User: The target is HsaB, the reductase subunit of a flavin-dependent monooxygenase from Actinomycetes.

Target sequence: MERLTDAAPATDPALLRRVLGTFASGITVVAALGDDGRPAGLACQSFASLSLDPPLVLLCVGKGSSSWPAVRAAGRFGVSILAEEQRAVCEALGRRGGDKFAGVAWEESAHGAVRVTGALATVDCALDTVHEAGDHYLVTARILELTAREGGSPLLYFRSDYATGAFG

Starting minibinder: GKYSSKKIAKALREAAEDYEGISEDMHLSAADYFEEADEDFSKDEIKEILKEMSLLDSLIDDVIERL

Modelled complex:
């Protein structure tokens, strides 16, 4: 049995992943149309409801994200909460470079947001603030429109692994 | 044959460079697992472990190719 008191400082990435990964999350795709009319986006686990009045969400984006610059520049984007059957979408959005959306069904909303087809829910967003926080940006966004499909279960992320809802 | 856990972990960390966010994290977490295991694995054993960690077959094939 491993003793945590002897183990590793807070700077050990393996310990950070192991401990912080016990906080289960959903997975989202954050996406927008670029200047060329093509979609750009990233998979994002760090998403939360932030405020009801005004209606805001929060997300955290790695500073090294290849797609965030285009999403930020668009100023309007969609957050798609992925369904349990959409692991392949999460993986497609996790590649660096290339046409991440080549095998991903998507549609543009009336607000100019990119929505992943088949998602459990979507949130159309207008970019609000962007703050630097270590190796990530802390991003707030104003909610413009919400959709949710009937039924379905979320794609979950737990202990650095995909998981399914075993919740009653 | 068999491959050392350190060689497997190195292959996973190299593969992780092609990914970002969640996918990168999954590769790095798998690398941590093999690094700590400190034993040798066959290709079939590696594939099975990576499937249990939810890597898709195409990602697993990429890792195996780097061994």
């Amino acid at each position: 049995m491993e003793r945590l008191t002897d183990a590793a400082p807070a700077t050990d990435p393996a310990l950070l992943r192991r401990v912080l990964g016990t906080f289960a999350s959903g997975i989202t795709v954050v996406a927008a149309l670029g200047d060329d009319g093509r979609p750009a986006g990233l998979a994002c686990q760090s998403f939360a409801s932030l405020s009801l009045d005004p209606p805001l969400v929060l997300l955290c984006v790695g500073k090294g994200s290849s797609s965030w610059p285009a999403v930020r520049a668009a100023g309007r984007f969609g957050v798609s909460i992925l369904a349990e059957e959409q692991r392949a979408v999460c993986e497609a959005l996790g590649r660096r470079g290339g046409d991440k959306f080549a095998g991903v069904a998507w549609e543009e909303s009336a607000h100019g947001a990119v929505r992943v087809t088949g998602a459990l829910a979507t949130v159309d967003c207008a970019l609000d603030t962007v703050h630097e926080a270590g190796d990530h940006y802390l991003v707030t966004a104003r909610i413009l429109e919400l959709t949710a499909r009937e039924g379905g279960s979320p794609l979950l992320y737990f202990r650095s692994d995909y998981a399914t809802g075993a919740f009653g | 044959g068999k491959y050392s856990s350190k060689k497997i972990a190195k292959a996973l960390r190299e593969a992780a460079e092609d990914y970002e966010g969640i996918s990168e994290d999954m590769h790095l977490s798998a690398a941590d697992y093999f690094e700590e295991a400190d034993e040798d694995f066959s290709k079939d054993e590696i594939k099975e472990i990576l499937k249990e960690m939810s890597l898709l077959d195409s990602l697993i094939d990429d890792v195996i190719e780097r061994l």

All structures and binding effects here are model predictions, so experiments might show otherwise.

The first trial changes binder Gly1 to Ser, Ser23 to Thr and Glu52 to Lys. Gly1 has no steady contact, Ser23 rests on target Gly94, and Glu52 grazes target Asp161. Weaker or stronger?

Expert: Neither, as predicted, so the start remains the working design. Thr23 and Lys52 only brush the target, which may explain the indifference.

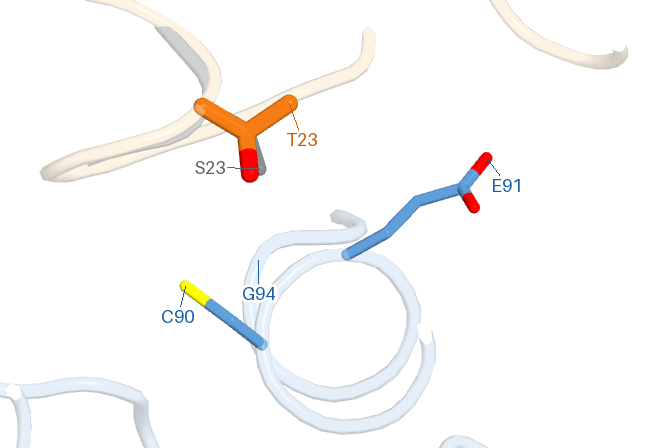
Ser23 to Thr, with the old side chain gray, the new one orange, and target Cys90, Glu91 and Gly94 blue. In every panel, a dashed line is a polar contact in that particular model; only those that persist from model to model count as bonds in the text.

User: Is Tyr19 to Gln, Glu20 to Ala and Ser54 to Lys a gain or a loss? All sit in loops. Tyr19 lies against target Gly94 and Arg95, Glu20 hydrogen-bonds to target Ser66 and salt-bridges Arg96 and Lys100, and Ser54 bonds to target Arg87 and Asp161.

Expert: A large predicted loss, with no reliable binding pose. Alanine cannot replace Glu20's salt bridges, which is one plausible cause.

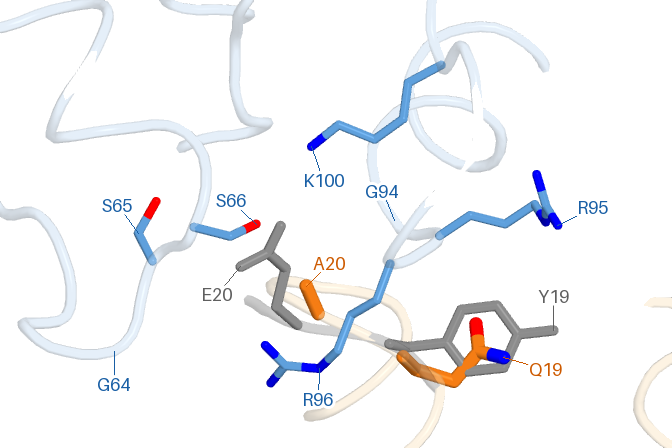
Glu20 to Ala and Tyr19 to Gln, near target Ser66, Arg95 and Arg96.

User: Which way would Ile22 to Tyr, Ser23 to Pro and Glu52 to Arg move binding? Ile22, in helix 2, nestles among target Ile27, Ala43, Gln45, Cys90 and Tyr157.

Expert: Downward, in the prediction, and the binder's placement becomes uncertain. Tyrosine may crowd that largely nonpolar pocket, and proline may distort the helix.

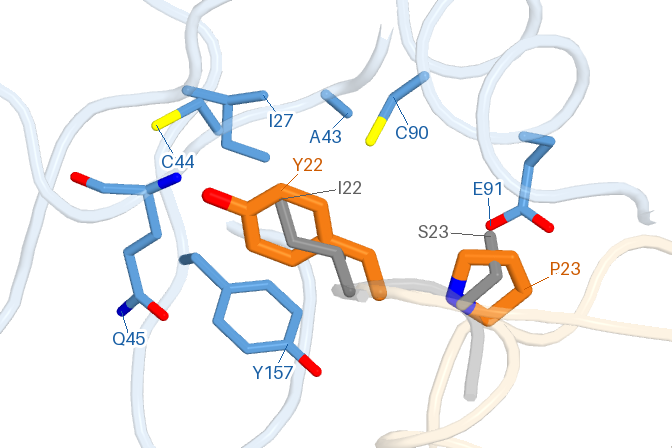
Ile22 to Tyr and Ser23 to Pro, near target Ile27, Cys90 and Tyr157.

User: Do Asp18 to Glu, Tyr19 to Glu and Ile22 to Arg weaken binding? Asp18 bonds backbone to backbone with target Arg96, next to Tyr19's contacts.

Expert: Yes, predicted binding falls sharply, and no clear pose emerges. Putting a charge in the Ile22 pocket and removing Tyr19's ring could both be costly.

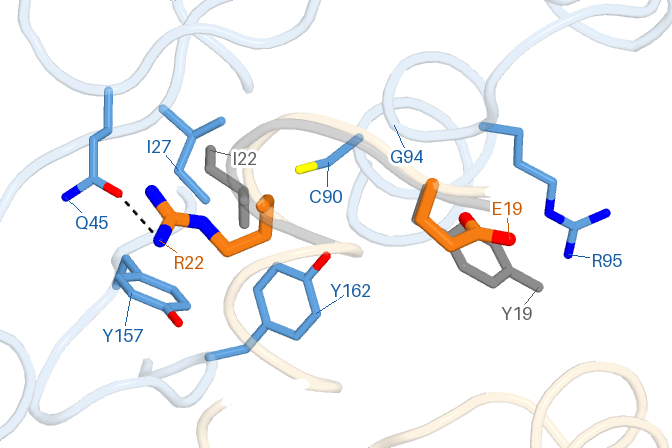
Ile22 to Arg and Tyr19 to Glu, near target Ile27, Arg95 and Tyr157.

User: Tell me if Met26 to Ala, Ser58 to Arg and Leu59 to Glu compromise binding. Met26 lies against target Tyr157 and Tyr162. In helix 4, Ser58 has no steady partner and Leu59 touches target Glu91.

Expert: They don't; they strengthen predicted binding, and all three enter the working design. Ala26 still touches target Tyr162, and its backbone bonds to Tyr157. Arg58 forms a salt bridge with target Glu91, and Glu59 with target Arg87. These pairs may outweigh the like charges nearby, though no edit can be credited alone.

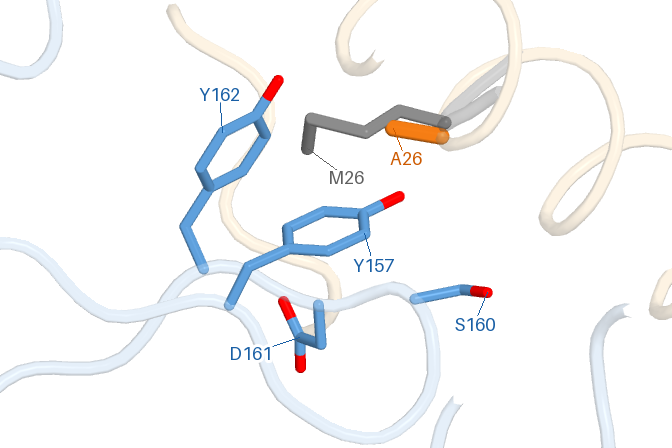
Met26 to Ala, near target Tyr157 and Tyr162.

User: Is the binder worse than the working design after Glu20 to Leu, Leu28 to Tyr and Met53 to His? Glu20 holds its salt bridges, Leu28 grazes target Arg17, and Met53 grazes target Asp161 and Tyr162.

Expert: Yes, it is predicted to bind far worse, without a dependable pose. Leucine probably suits Glu20's polar, positively charged site poorly.

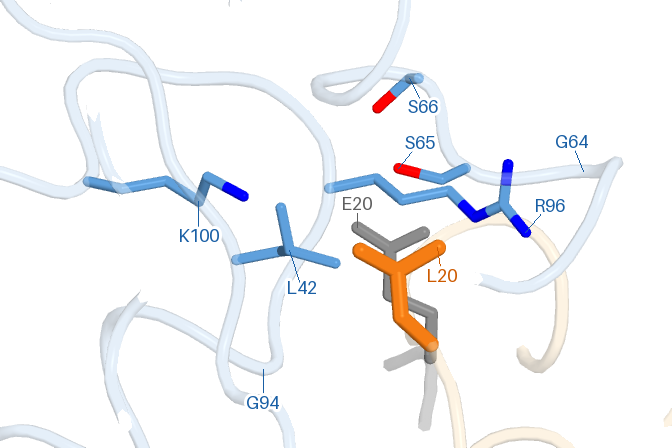
Glu20 to Leu, near target Ser66, Arg96 and Lys100.

User: Weaker or stronger with Glu20 to Lys, Leu56 to Phe and Glu59 to Asn? Both glutamates form salt bridges, and loop residue Leu56 rests on target Arg87, Ala88 and Glu91.

Expert: Much weaker, as modelled, with the contacts unresolved. Target Arg96 and Lys100 would likely repel Lys20.

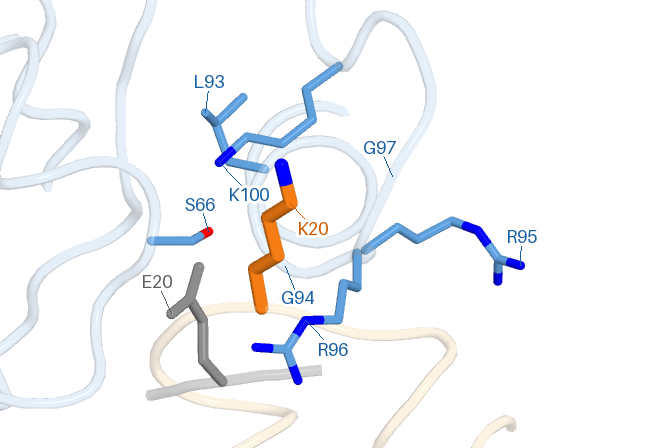
Glu20 to Lys, near target Ser66, Arg96 and Lys100.

User: Is Ser23 to Val, Leu28 to Phe and Ser29 to Pro a gain or a loss? These helix 2 residues touch lightly, Ser23 around target Gly94 and the others at target Arg17.

Expert: Seemingly a heavy loss, and the prediction cannot place the binder reliably. Proline inside the helix may disrupt it, though the bulkier replacements could contribute.

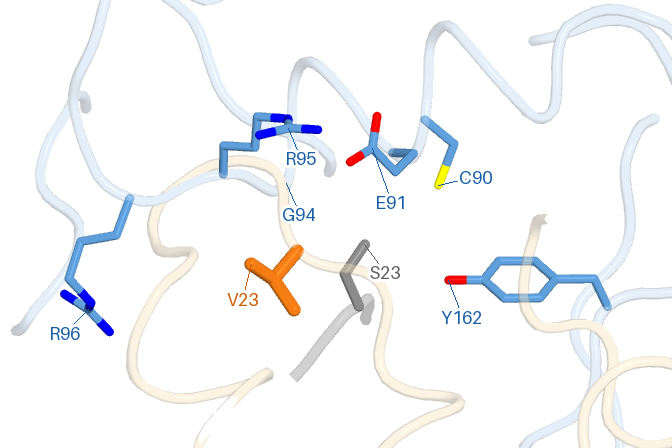
Ser23 to Val, overlaid on the earlier design's pose, near target Cys90, Glu91 and Gly94.

User: In what direction would Asp25 to Tyr, Ala26 to Ile and Glu59 to Asp move binding? Asp25 hydrogen-bonds to target Tyr157 and Ser160, Ala26 meets target Tyr157 and Tyr162, and Glu59 pairs with target Arg87.

Expert: Downward, by prediction. Tyr25 only skims the target, Ile26 loses the backbone bond to target Tyr157, and Asp59 switches to target Arg95. Larger side chains may seat this stretch of helix 2 less well.

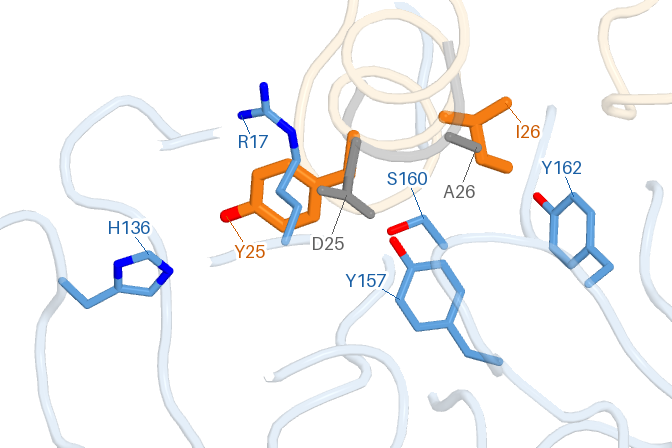
Ala26 to Ile and Asp25 to Tyr, near target Tyr157, Ser160 and Tyr162.

User: Do Glu36 to Leu, Leu55 to Lys and Glu59 to Gln weaken binding? Glu36 pairs with target Arg18, and Leu55 grazes target Arg87, Glu59's partner.

Expert: Yes, greatly, in the prediction. Lys55 reaches target Ser160, Asp161 and Tyr162, but that apparently cannot offset losing both salt bridges.

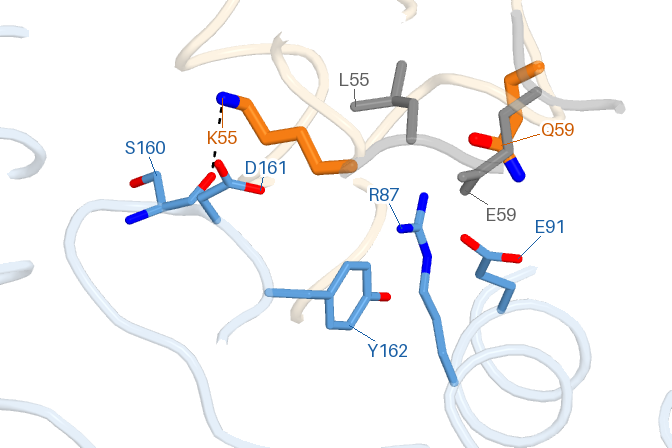
Leu55 to Lys and Glu59 to Gln, near target Arg87, Glu91 and Asp161.

User: Tell me if Glu17 to Arg, Tyr19 to Ser and Asp32 to Glu compromise binding. Glu17 brushes target Arg96, Tyr19 covers target Glu91, Gly94 and Arg95, and Asp32 pairs with target Arg17.

Expert: Yes, predicted binding is badly compromised, leaving no trustworthy pose. Serine is probably too small to replace the tyrosine's packing.

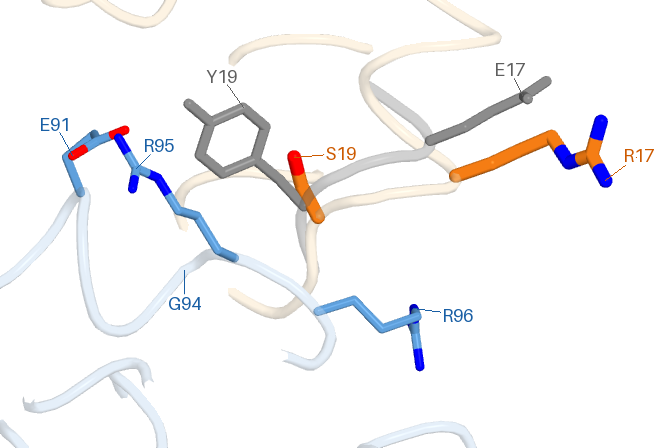
Tyr19 to Ser and Glu17 to Arg, near target Glu91, Arg95 and Arg96.

User: Is the binder worse after Glu24 to Ile, Ser29 to Ala and Leu56 to Phe? Glu24 skims target Arg96, Ser29 skims target Arg17 and Ser160, and Leu56 sits on the target helix around Ala88.

Expert: No, it is expected to bind about the same, so the working design stays. Ile24 has no steady contact, Ala29 touches lightly, and Phe56 fits against target Arg87, Cys90, Glu91 and Tyr162. The ring seems tolerated here.

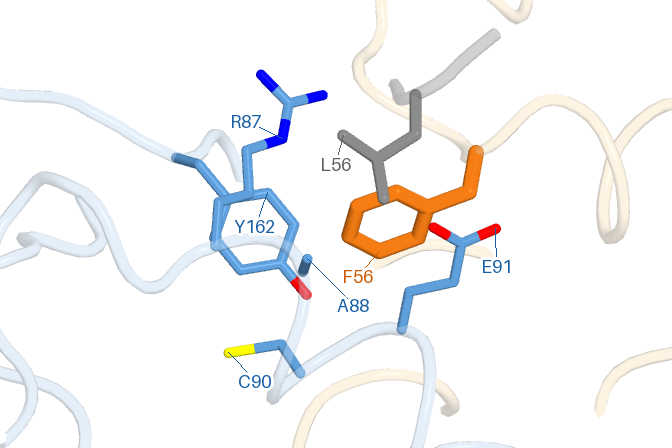
Leu56 to Phe, near target Arg87, Glu91 and Tyr162.

User: Weaker or stronger with Asp18 to Leu, Leu55 to Asn and Leu56 to Phe? Asp18's backbone bonds to target Arg96, and both leucines border target Arg87.

Expert: Weaker, as computed. Leu18 keeps the backbone bond and Asn55 leans on target Arg87, but Phe56 has no steady contact. Its fit may depend on neighbouring residues.

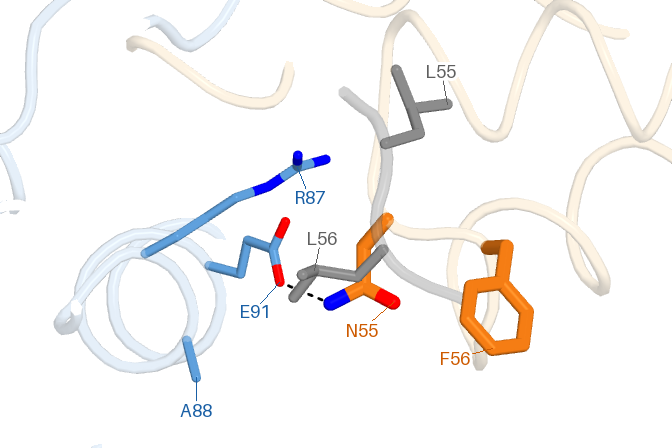
Leu56 to Phe and Leu55 to Asn, near target Arg87, Ala88 and Glu91.

User: Is Glu20 to Lys, Arg58 to Val and Glu59 to Gly a gain or a loss? The old residues form salt bridges to target Arg96, Lys100, Glu91 and Arg87.

Expert: A large predicted loss, with no settled pose. Reversing one charge and removing the others likely undoes the pairing at both patches.

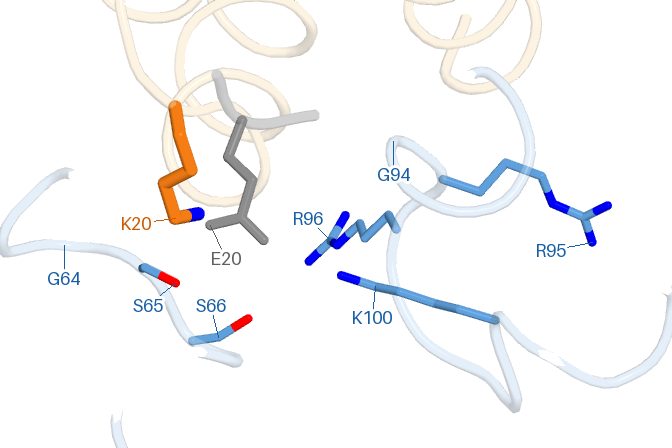
Glu20 to Lys, near target Ser66, Arg96 and Lys100.

User: Which way would Glu17 to Lys, Ser54 to Gly and Leu55 to Tyr move binding? Ser54 bonds to target Arg87, Asp161 and Tyr162, while Glu17 and Leu55 graze target Arg96 and Arg87, respectively.

Expert: Strongly upward, in the prediction, and all three join the working design. Lys17 and Tyr55 remain peripheral, and Gly54 keeps only the backbone bond to target Arg87. Binder Ser29 gains hydrogen bonds to target Arg17 and Ser160, and binder Met53 settles on target Asp161, while binder Asp25 and Ala26 lose their hydrogen bonds. Glycine may let the binder reseat, but the contacts don't explain so large a gain.

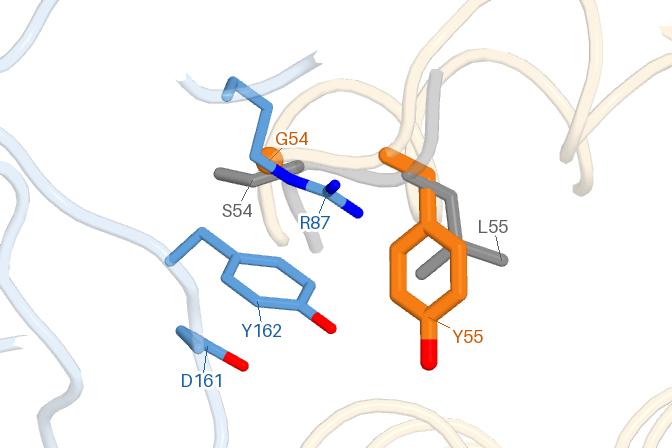
Ser54 to Gly and Leu55 to Tyr, near target Arg87, Asp161 and Tyr162.

User: Do Tyr19 to Leu, Leu28 to Tyr and Glu36 to Asp weaken binding? Tyr19 both lies against and hydrogen-bonds to target Glu91, Leu28 rests on target Arg17, and Glu36 pairs with target Arg18.

Expert: Yes, modelled binding drops steeply, and the pose is uncertain. Leucine lacks Tyr19's ring and hydroxyl, though the other edits may also matter.

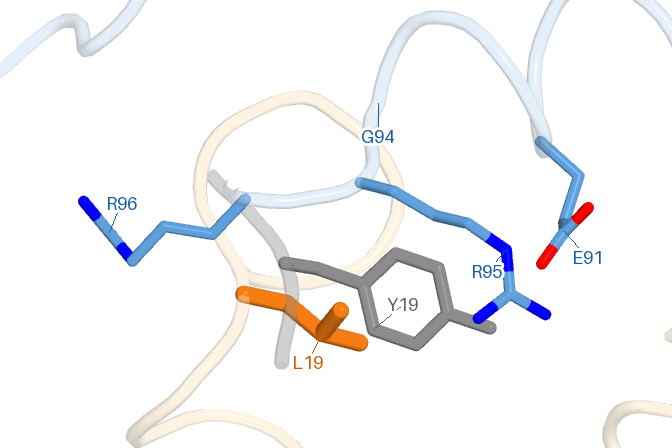
Tyr19 to Leu, overlaid on the earlier design's pose, near target Glu91, Gly94 and Arg95.

User: Tell me if Leu28 to Val, Gly54 to Tyr and Glu59 to Gln compromise binding. Leu28 touches target Arg17, and the others engage target Arg87.

Expert: Yes, severely, as predicted. Tyr54 adds contacts with target Tyr162 and Thr164, but binder Met53 loses its backbone bond to that tyrosine. Val28 scarcely reaches Arg17, and Gln59 trades the salt bridge for a hydrogen bond. Those losses probably outweigh the additions.

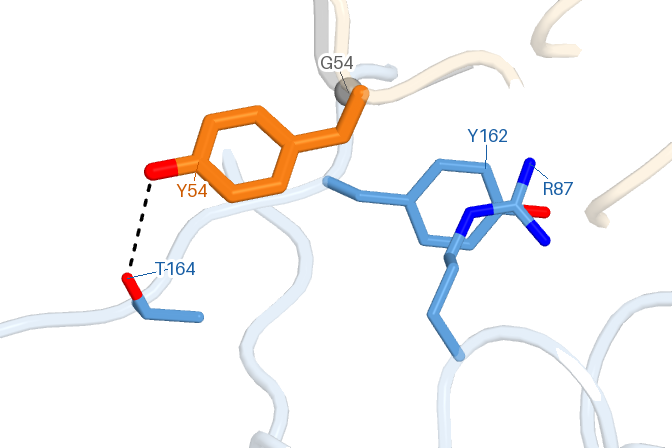
Gly54 to Tyr, near target Arg87, Tyr162 and Thr164.

User: Is the binder worse after Leu28 to Gln, Glu36 to Asn and Glu59 to Gly? The old residues meet target Arg17, Arg18 and Arg87, respectively.

Expert: Yes, it is predicted to bind worse. Gln28 still rests on Arg17, but Asn36 and Gly59 lose contact, and binder Arg58 no longer pairs with target Glu91. The missing salt bridges are the likely cause.

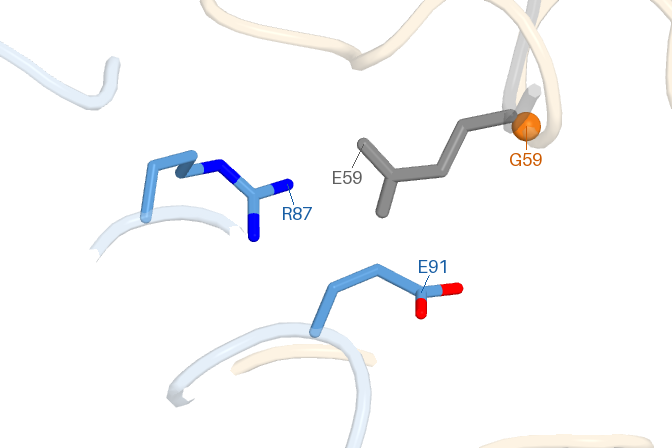
Glu59 to Gly, near target Arg87 and Glu91.

User: Weaker or stronger with Lys17 to Glu, Ser23 to Met and Tyr33 to Lys? Lys17 brushes target Arg96, Ser23 sits on target Gly94, and Tyr33 has no steady partner.

Expert: Neither, by prediction, so the working design stays. Met23 spreads over target Cys90, Glu91 and Gly94, and Lys33 bonds to target Arg159 and Asp161, without evident benefit. The result also suggests that Lys17 is not essential to the earlier gain.

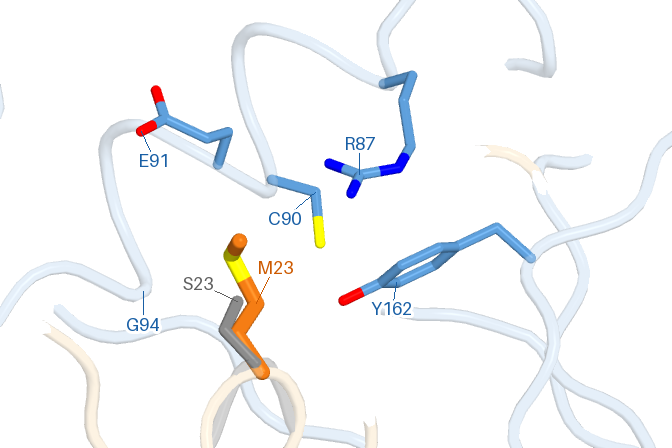
Ser23 to Met, near target Cys90, Glu91 and Gly94.

User: Which design is best overall, and what does this target want?

Expert: The best carries Glu17 to Lys, Met26 to Ala, Ser54 to Gly, Leu55 to Tyr, Ser58 to Arg and Leu59 to Glu. It is predicted to bind far better than the start, with a confidently modelled interface.

Final sequence: GKYSSKKIAKALREAAKDYEGISEDAHLSAADYFEEADEDFSKDEIKEILKEMGYLDREIDDVIERL

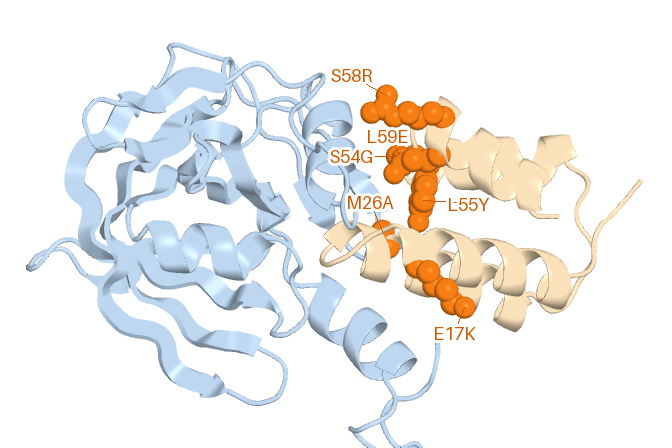
The whole final complex, with the target pale blue, the binder pale orange and side chains that differ from the start as orange spheres.

Because edits come in groups, each position's role is inferred. The predictions favor a binder loop with aromatic Tyr19 over target Gly94 and Arg95, and acidic Glu20 facing target Ser66, Arg96 and Lys100. Next comes aliphatic Ile22, in the pocket by target Ile27 and Tyr157.

They also favor matched charges: binder Asp32, Glu36 and Glu59 opposite target Arg17, Arg18 and Arg87, and binder Arg58 opposite target Glu91. Small residues suit binder positions 26 and 54, and a hydrophobic one suits 56.

They argue against replacing Tyr19, removing or reversing those acidic charges, putting a large or charged residue at 22, and placing proline in helix 2.